Target, DNA-directed RNA polymerases I, II, and III subunit RPABC1 (obscura group): MSSEMNDEAEVYKLWHIRKTLFEMSHDRGYLVTSAELDQTVEQFTELFGDKPSEQRPMRSDLTMLLSHADDPKNRMLVFFPEEPKVAVKTIKAYAHRMEGEGIHRAILVVRDCLTPPAKQSIMAMAPLYIMEQFLESELTINVTKHELVPQHVVLSDVEKKQLFRCYRLKESQMMRMLSSDPVARYYGLKPGQVVKIVRASESAGKYISYRIVC

Starting nanobody binder, numbered sequentially: EVQLVESGGGLVQPGGSLRLSCAASGFTISDYNIAWFRQAPGKEREGVSGIERDGSSTYYADSVKGRFTISSDNAKNTVYLQMNSLRPEDTAVYYCAREGPIQIGPLLSEGYDYWGKGTLVTVSS

Predicted starting complex, target first:
């Protein structure tokens, strides 16, 4: 295959990944503009280039910085490491940047994997600094928009308290959802958060259930 | 017509075992959450054990954990409750139930719309 065909496919993939990350960030409560959510691949190439093989863009050019709508000081970085196997040196460089900017949460868009020392470094920084990891393949499609994935609605703390009071619930009485569940990862959910799941019935109504993240 | 038919109840000595069966018709058990409830004389109906559709997770009341096991056989469209180390306080009518349209917790009766007629379990020396 020519480098021109490889570049076209790579541009399309990077555009999709960034689009998913903007949707994910918006769904998590971060400020994302309509222009960012609706960016076309043509607009993407105008900003970043169409020759990734010639470092237009460099992956570092794709870095995202987002502020939470509820608290502008609550910010998140999204990093695109260049190397397919992310080494501890790269993690430490990102952590240094996060510390210098007062940012405590980041997402890493990983091409292949992390080295064991890189994984250990990330775990050692928690909970003060959180670095979530997603493979590129996980981000080319927004999991919440998959036809087999029902609608998930994350409850606020107030909504959770209201649910528990209304039904006189204990957390032990809830259905469970693993924090490793793709939807739990999409929303960045912590243990103890509650999700309302709405699925279409085969008959004509809706089936509603609730799960607590564990 | 959705039906749930419990069987396997009876009289057993303390420390004994029973296996209850819930034969379902009119629907496929792997598409719905199914649970066992029990009601002792003069007491409210309580959740005992539940199994999620597709068999992915099981749930148990604290009073029965480690003694009871819920399972399913999709080929027979049947859910089972294996009850070991039975105690006199396990004496009750046991009901099988299928989830309704709103389910808050797997062992809360409000989330279940279709019920069997029950099978009596008596644990007595």

All structures and effects on binding were computed, and none was tested experimentally.

## Candidate 1

Y59F/I102A was applied to the starting design, the initial reference. Binder Y59 (CDR2) lay against target M175 and R176, hydrogen-bonding to the latter's backbone, while I102 (CDR3) grazed target I208. The variant looked like a far worse binder in the prediction. It could not be docked reliably, possibly because phenylalanine lacks the hydrogen-bonding hydroxyl, although I102A may have contributed.

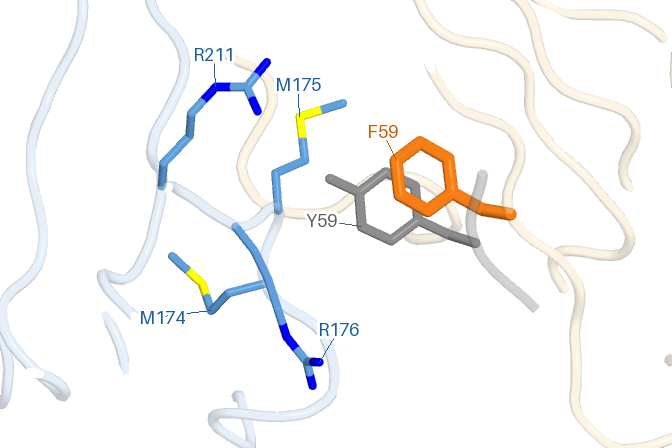
Y59F near target M175 and R176, with the old side chain gray, the new one orange and target residues blue. Throughout, dashed lines are the polar contacts of just the one model drawn; the description keeps to bonds found in a majority of the models.

## Candidate 2

R53F/Y59E/P101V/I102Y changed the same positions plus R53 (CDR2), which abutted the like-charged target R199, and P101 (CDR3), whose backbone bonded to target I208. Together, the substitutions greatly impaired predicted binding. No dependable complex emerged to show which was responsible.

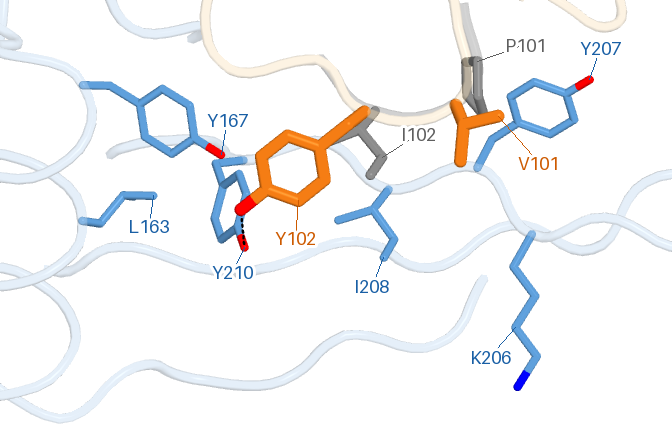
I102Y and P101V near target Y207, I208 and Y210.

## Candidate 3

G100V/I104L altered CDR3, where G100 brushed target Y207 and I104 nestled against target Y167, L169 and Y210. When the pair was introduced, predicted binding declined sharply. Placement became uncertain; the loop may have needed glycine's flexibility or a β-branched residue at 104.

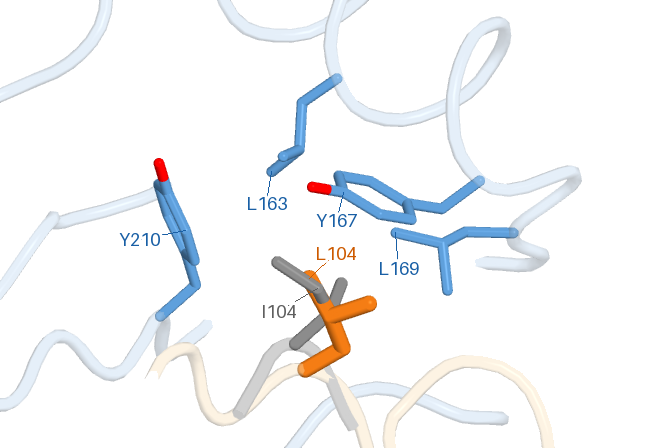
I104L among target L163, Y167, L169 and Y210.

## Candidate 4

Y32N/E99Y/Q103R/G105N spanned CDR1 and CDR3. Binder Y32 and E99 touched target Y207, and E99 formed a salt bridge with target R199. Binder Q103 contacted target M175 and shared backbone hydrogen bonds with target I208 and Y210, while G105 skimmed target Q173. Predicted affinity was greatly diminished versus the reference. No reliable structure resulted, and removal of the E99 charge was one of several plausible causes.

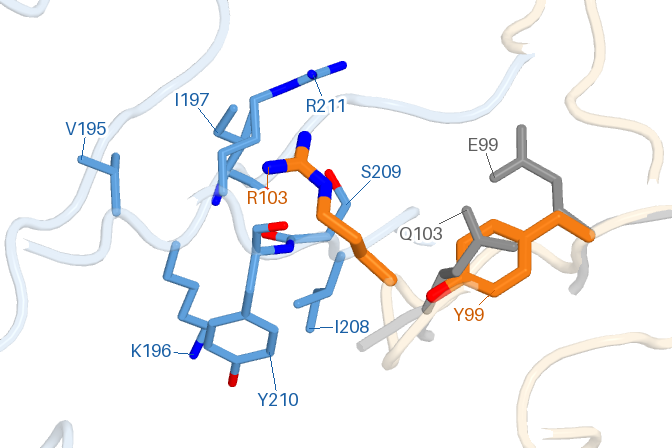
Q103R and E99Y, superimposed on the reference pose, near target I208, S209 and Y210.

## Candidate 5

Y32W/R53D replaced binder residues resting on target Y207 and R199, respectively. In the model, this variant appeared a much poorer binder than the reference. Aspartate might have complemented target R199, but no trustworthy complex supported this. Lost arginine packing or tryptophan's bulk may have outweighed any electrostatic benefit.

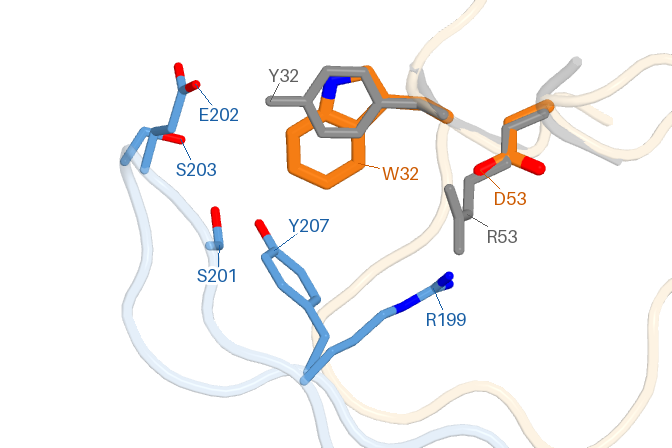
Y32W and R53D near target R199, S203 and Y207.

## Candidate 6

Y32H/Q103L changed binder side chains contacting target Y207 and M175. Introduced into the reference, the pair improved predicted binding and was carried forward. Both contacts persisted, and binder E52 (CDR2) also reached target M175. L103 kept the backbone bond to target I208 but lost that to Y210. Leucine plausibly suited the nonpolar methionine, although neither substitution was tested alone.

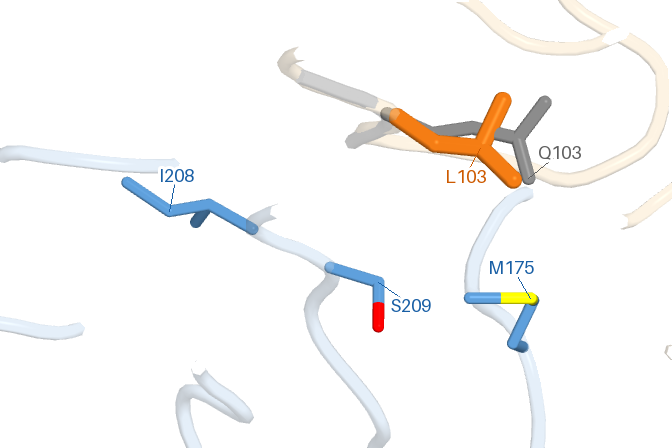
Q103L beside target M175, I208 and S209.

## Candidate 7

I104V/G105A altered CDR3, where I104 met target Y167, L169 and Y210, and G105 lightly touched target Q173. When these substitutions entered the reference, computed binding improved, and both were kept. V104 exchanged target L169 for L163, while binder L108 settled onto target Y167 and L169. A105 made only glancing contacts, and binder T58 lost its backbone bond to target R176. The loop may have fitted the hydrophobic patch more closely.

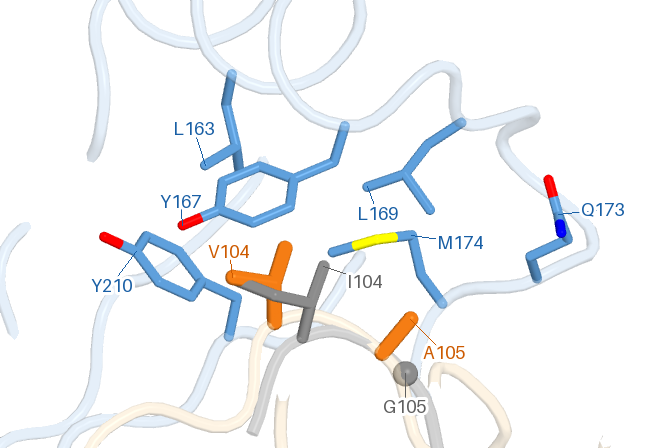
I104V and G105A near target L163, Y167, L169, Q173 and Y210.

## Candidate 8

R53D/G100Q replaced the binder arginine against target R199 and the glycine near target Y207. Predicted affinity fell far below that of the reference, and the binding mode was unresolved. Both positions had featured in earlier losses, suggesting a preference for the original residues, though neither was changed alone.

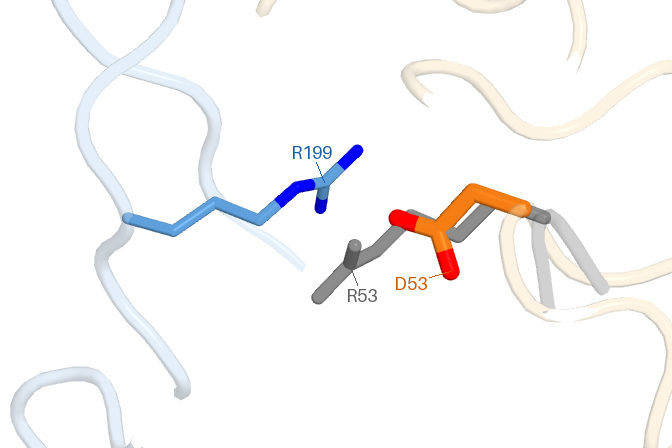
R53D beside target R199.

## Candidate 9

I29V/N33F/S57D/L107F involved all three CDRs. Binder N33 grazed target M175, and the other three residues had no persistent target contact. The variant looked like a better binder in the prediction and became the reference.

F33 packed against target M175 as binder E52 lost that contact, and D57 formed a salt bridge with target R176. Binder T58 regained its bond to that arginine, and A105 rested on target L169. V29 and F107 still lacked steady contacts. Aromatic packing on methionine and charge pairing offered possible explanations.

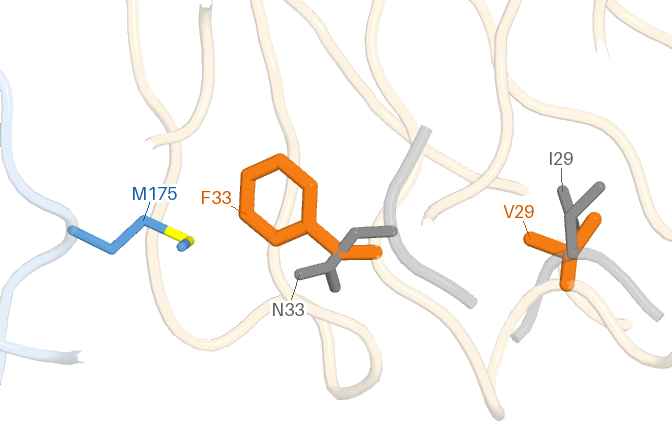
N33F and I29V, shown with target M175.

## Candidate 10

L103G/P106S changed two CDR3 residues lying against target M175, with P106 also touching target M174. In this binder, the pair severely impaired predicted binding. No convincing arrangement was found, perhaps because the loop lost both nonpolar surface and rigidity.

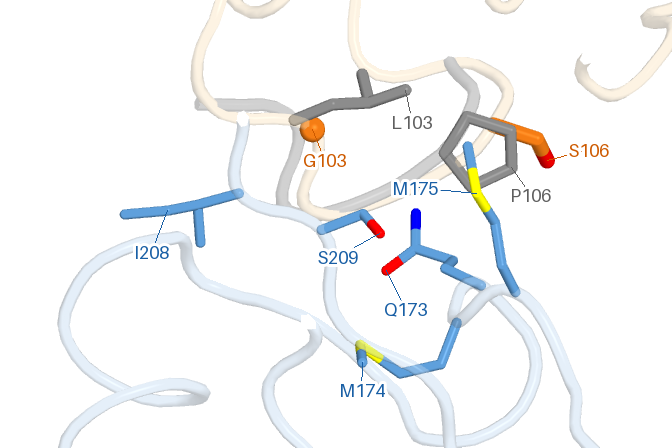
L103G and P106S near target M174, M175 and I208.

## Candidate 11

H32Y/R98F/E99N/A105E replaced three binder residues around target Y207, including its hydrogen-bond partner R98, plus A105 on target L169. When the set was introduced, modelled binding declined steeply.

Y32 bonded to target S203, F98 disengaged, and N99 still touched target Y207 but lacked the salt bridge to R199. Binder D31 also lost its backbone bond to that arginine. E105 lay against target L169 and Q173. Lost polar contacts and a charge beside leucine probably both cost affinity in the model.

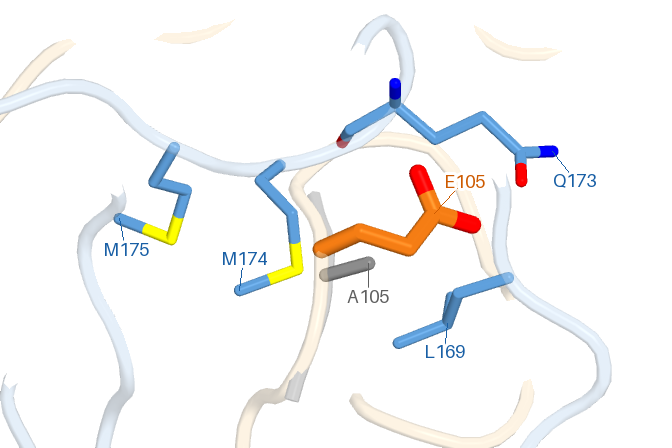
A105E near target L169, Q173, M174 and M175.

## Candidate 12

E99F/A105L replaced the binder's acidic partner for target R199 and the alanine on target L169. Expected affinity was much diminished versus the reference. Without a credible complex, lost charge pairing and crowding at 105 remained conjectures.

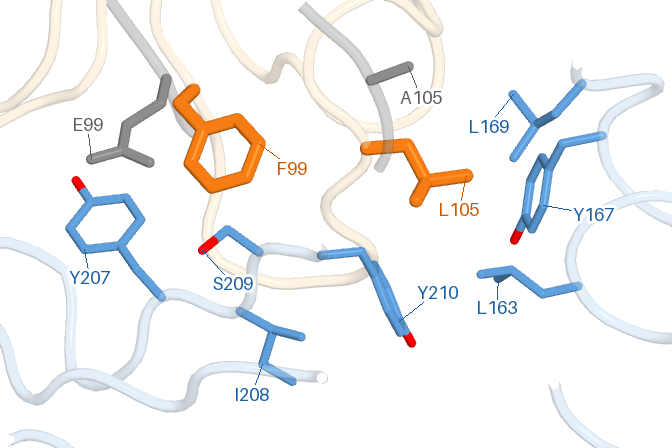
A105L and E99F near target Y167, L169, Y207 and Y210.

## Candidate 13

D57L/L103G changed the binder aspartate paired with target R176 and the leucine on target M175. The variant looked like a worse binder than the reference in the model.

L57 leaned on target R176 and L178. G103 made backbone bonds to target I208 and Y210 but no longer covered M175. Binder V104 gained contacts, whereas D31 and E99 lost their bonds to target R199. The added contacts apparently did not repay the lost packing and salt bridges.

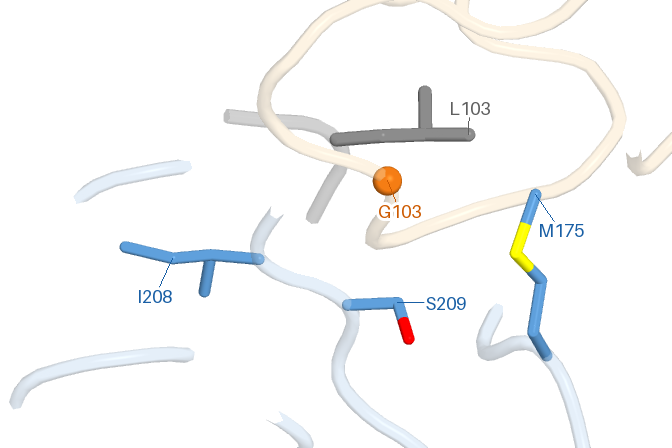
L103G beside target M175, I208 and S209.

## Candidate 14

F33L/E52L/L103A/P106G altered three binder residues surrounding target M175, plus E52, which formed a salt bridge with target R211. The combination strongly impaired computed binding. The binder could not be placed with confidence, plausibly reflecting reduced cover of the methionine and the missing charge.

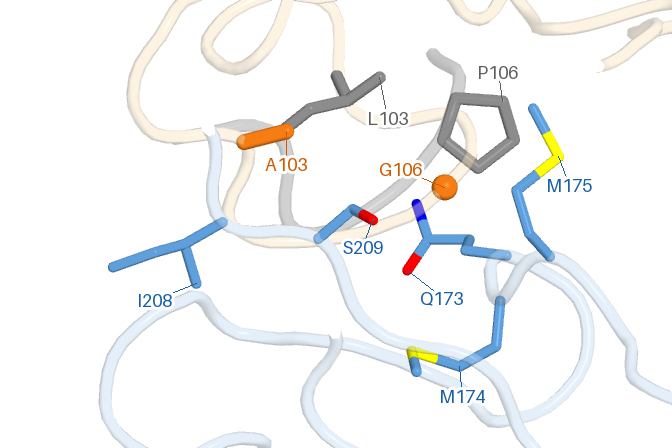
L103A and P106G near target M174, M175 and I208.

## Candidate 15

D57S/E110D reverted the binder's salt-bridge partner for target R176 and shortened E110 (CDR3), which brushed target Y167. When the pair was introduced, predicted binding held roughly steady, and the reference was kept. Neither new residue made lasting target contact. The D57 salt bridge thus seemed dispensable, suggesting that other substitutions drove the outcomes of candidates 9 and 13.

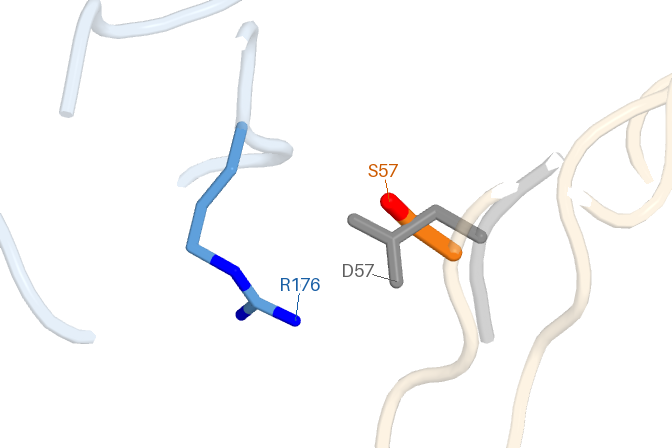
D57S beside target R176.

## Candidate 16

H32A/D57S/L103G/L108D changed binder residues contacting, in order, target Y207, R176, M175 and the Y167–L169 pair. Predicted affinity was greatly reduced relative to the reference. A32, S57 and D108 were disengaged, G103 made only backbone bonds, and binder D31 and E99 again lost their bonds to target R199. Stripping packing from several sites at once probably explained the decline.

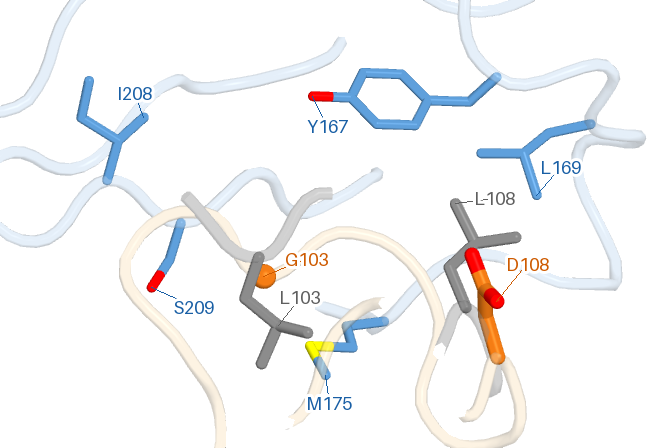
L103G and L108D near target Y167, L169, M175 and I208.

## Final design and target preferences

Candidate 9 was the best overall, with predicted binding far better than the starting design's. It carried I29V/Y32H/N33F/S57D/Q103L/I104V/G105A/L107F.

Final sequence: EVQLVESGGGLVQPGGSLRLSCAASGFTVSDHFIAWFRQAPGKEREGVSGIERDGSDTYYADSVKGRFTISSDNAKNTVYLQMNSLRPEDTAVYYCAREGPILVAPFLSEGYDYWGKGTLVTVSS

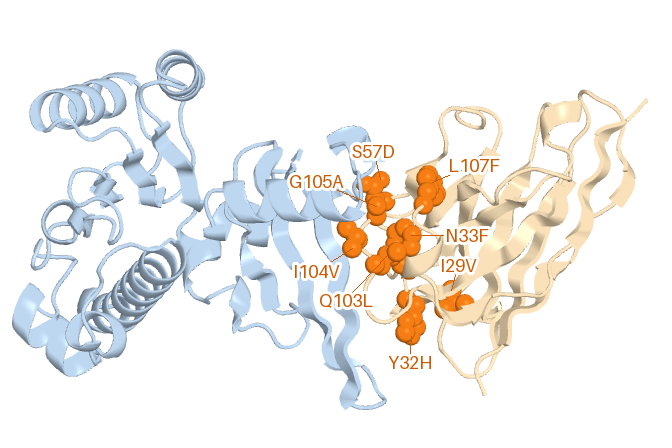
The final complex, with the target pale blue, the binder pale orange and side chains differing from the start as orange spheres.

The predictions favored aromatic or nonpolar binder side chains around target M175 (F33, Y59, L103 and P106) and aliphatic ones (V104, a small A105 and L108) on the target patch of L163, Y167, L169 and Y210. The preferred interface also paired the backbone of binder 101 and 103 with target I208, set binder H32 and R98 against target Y207, and matched acidic binder E52 and E99 to target R211 and R199. An acid at binder 57 appeared optional.

The predictions disfavored combinations that shrank binder 103, replaced G100 or either CDR3 proline, removed the E99 charge, altered R53 or Y59, or placed acids on the hydrophobic patch. Because substitutions were always made in groups, each single-position preference remained an inference.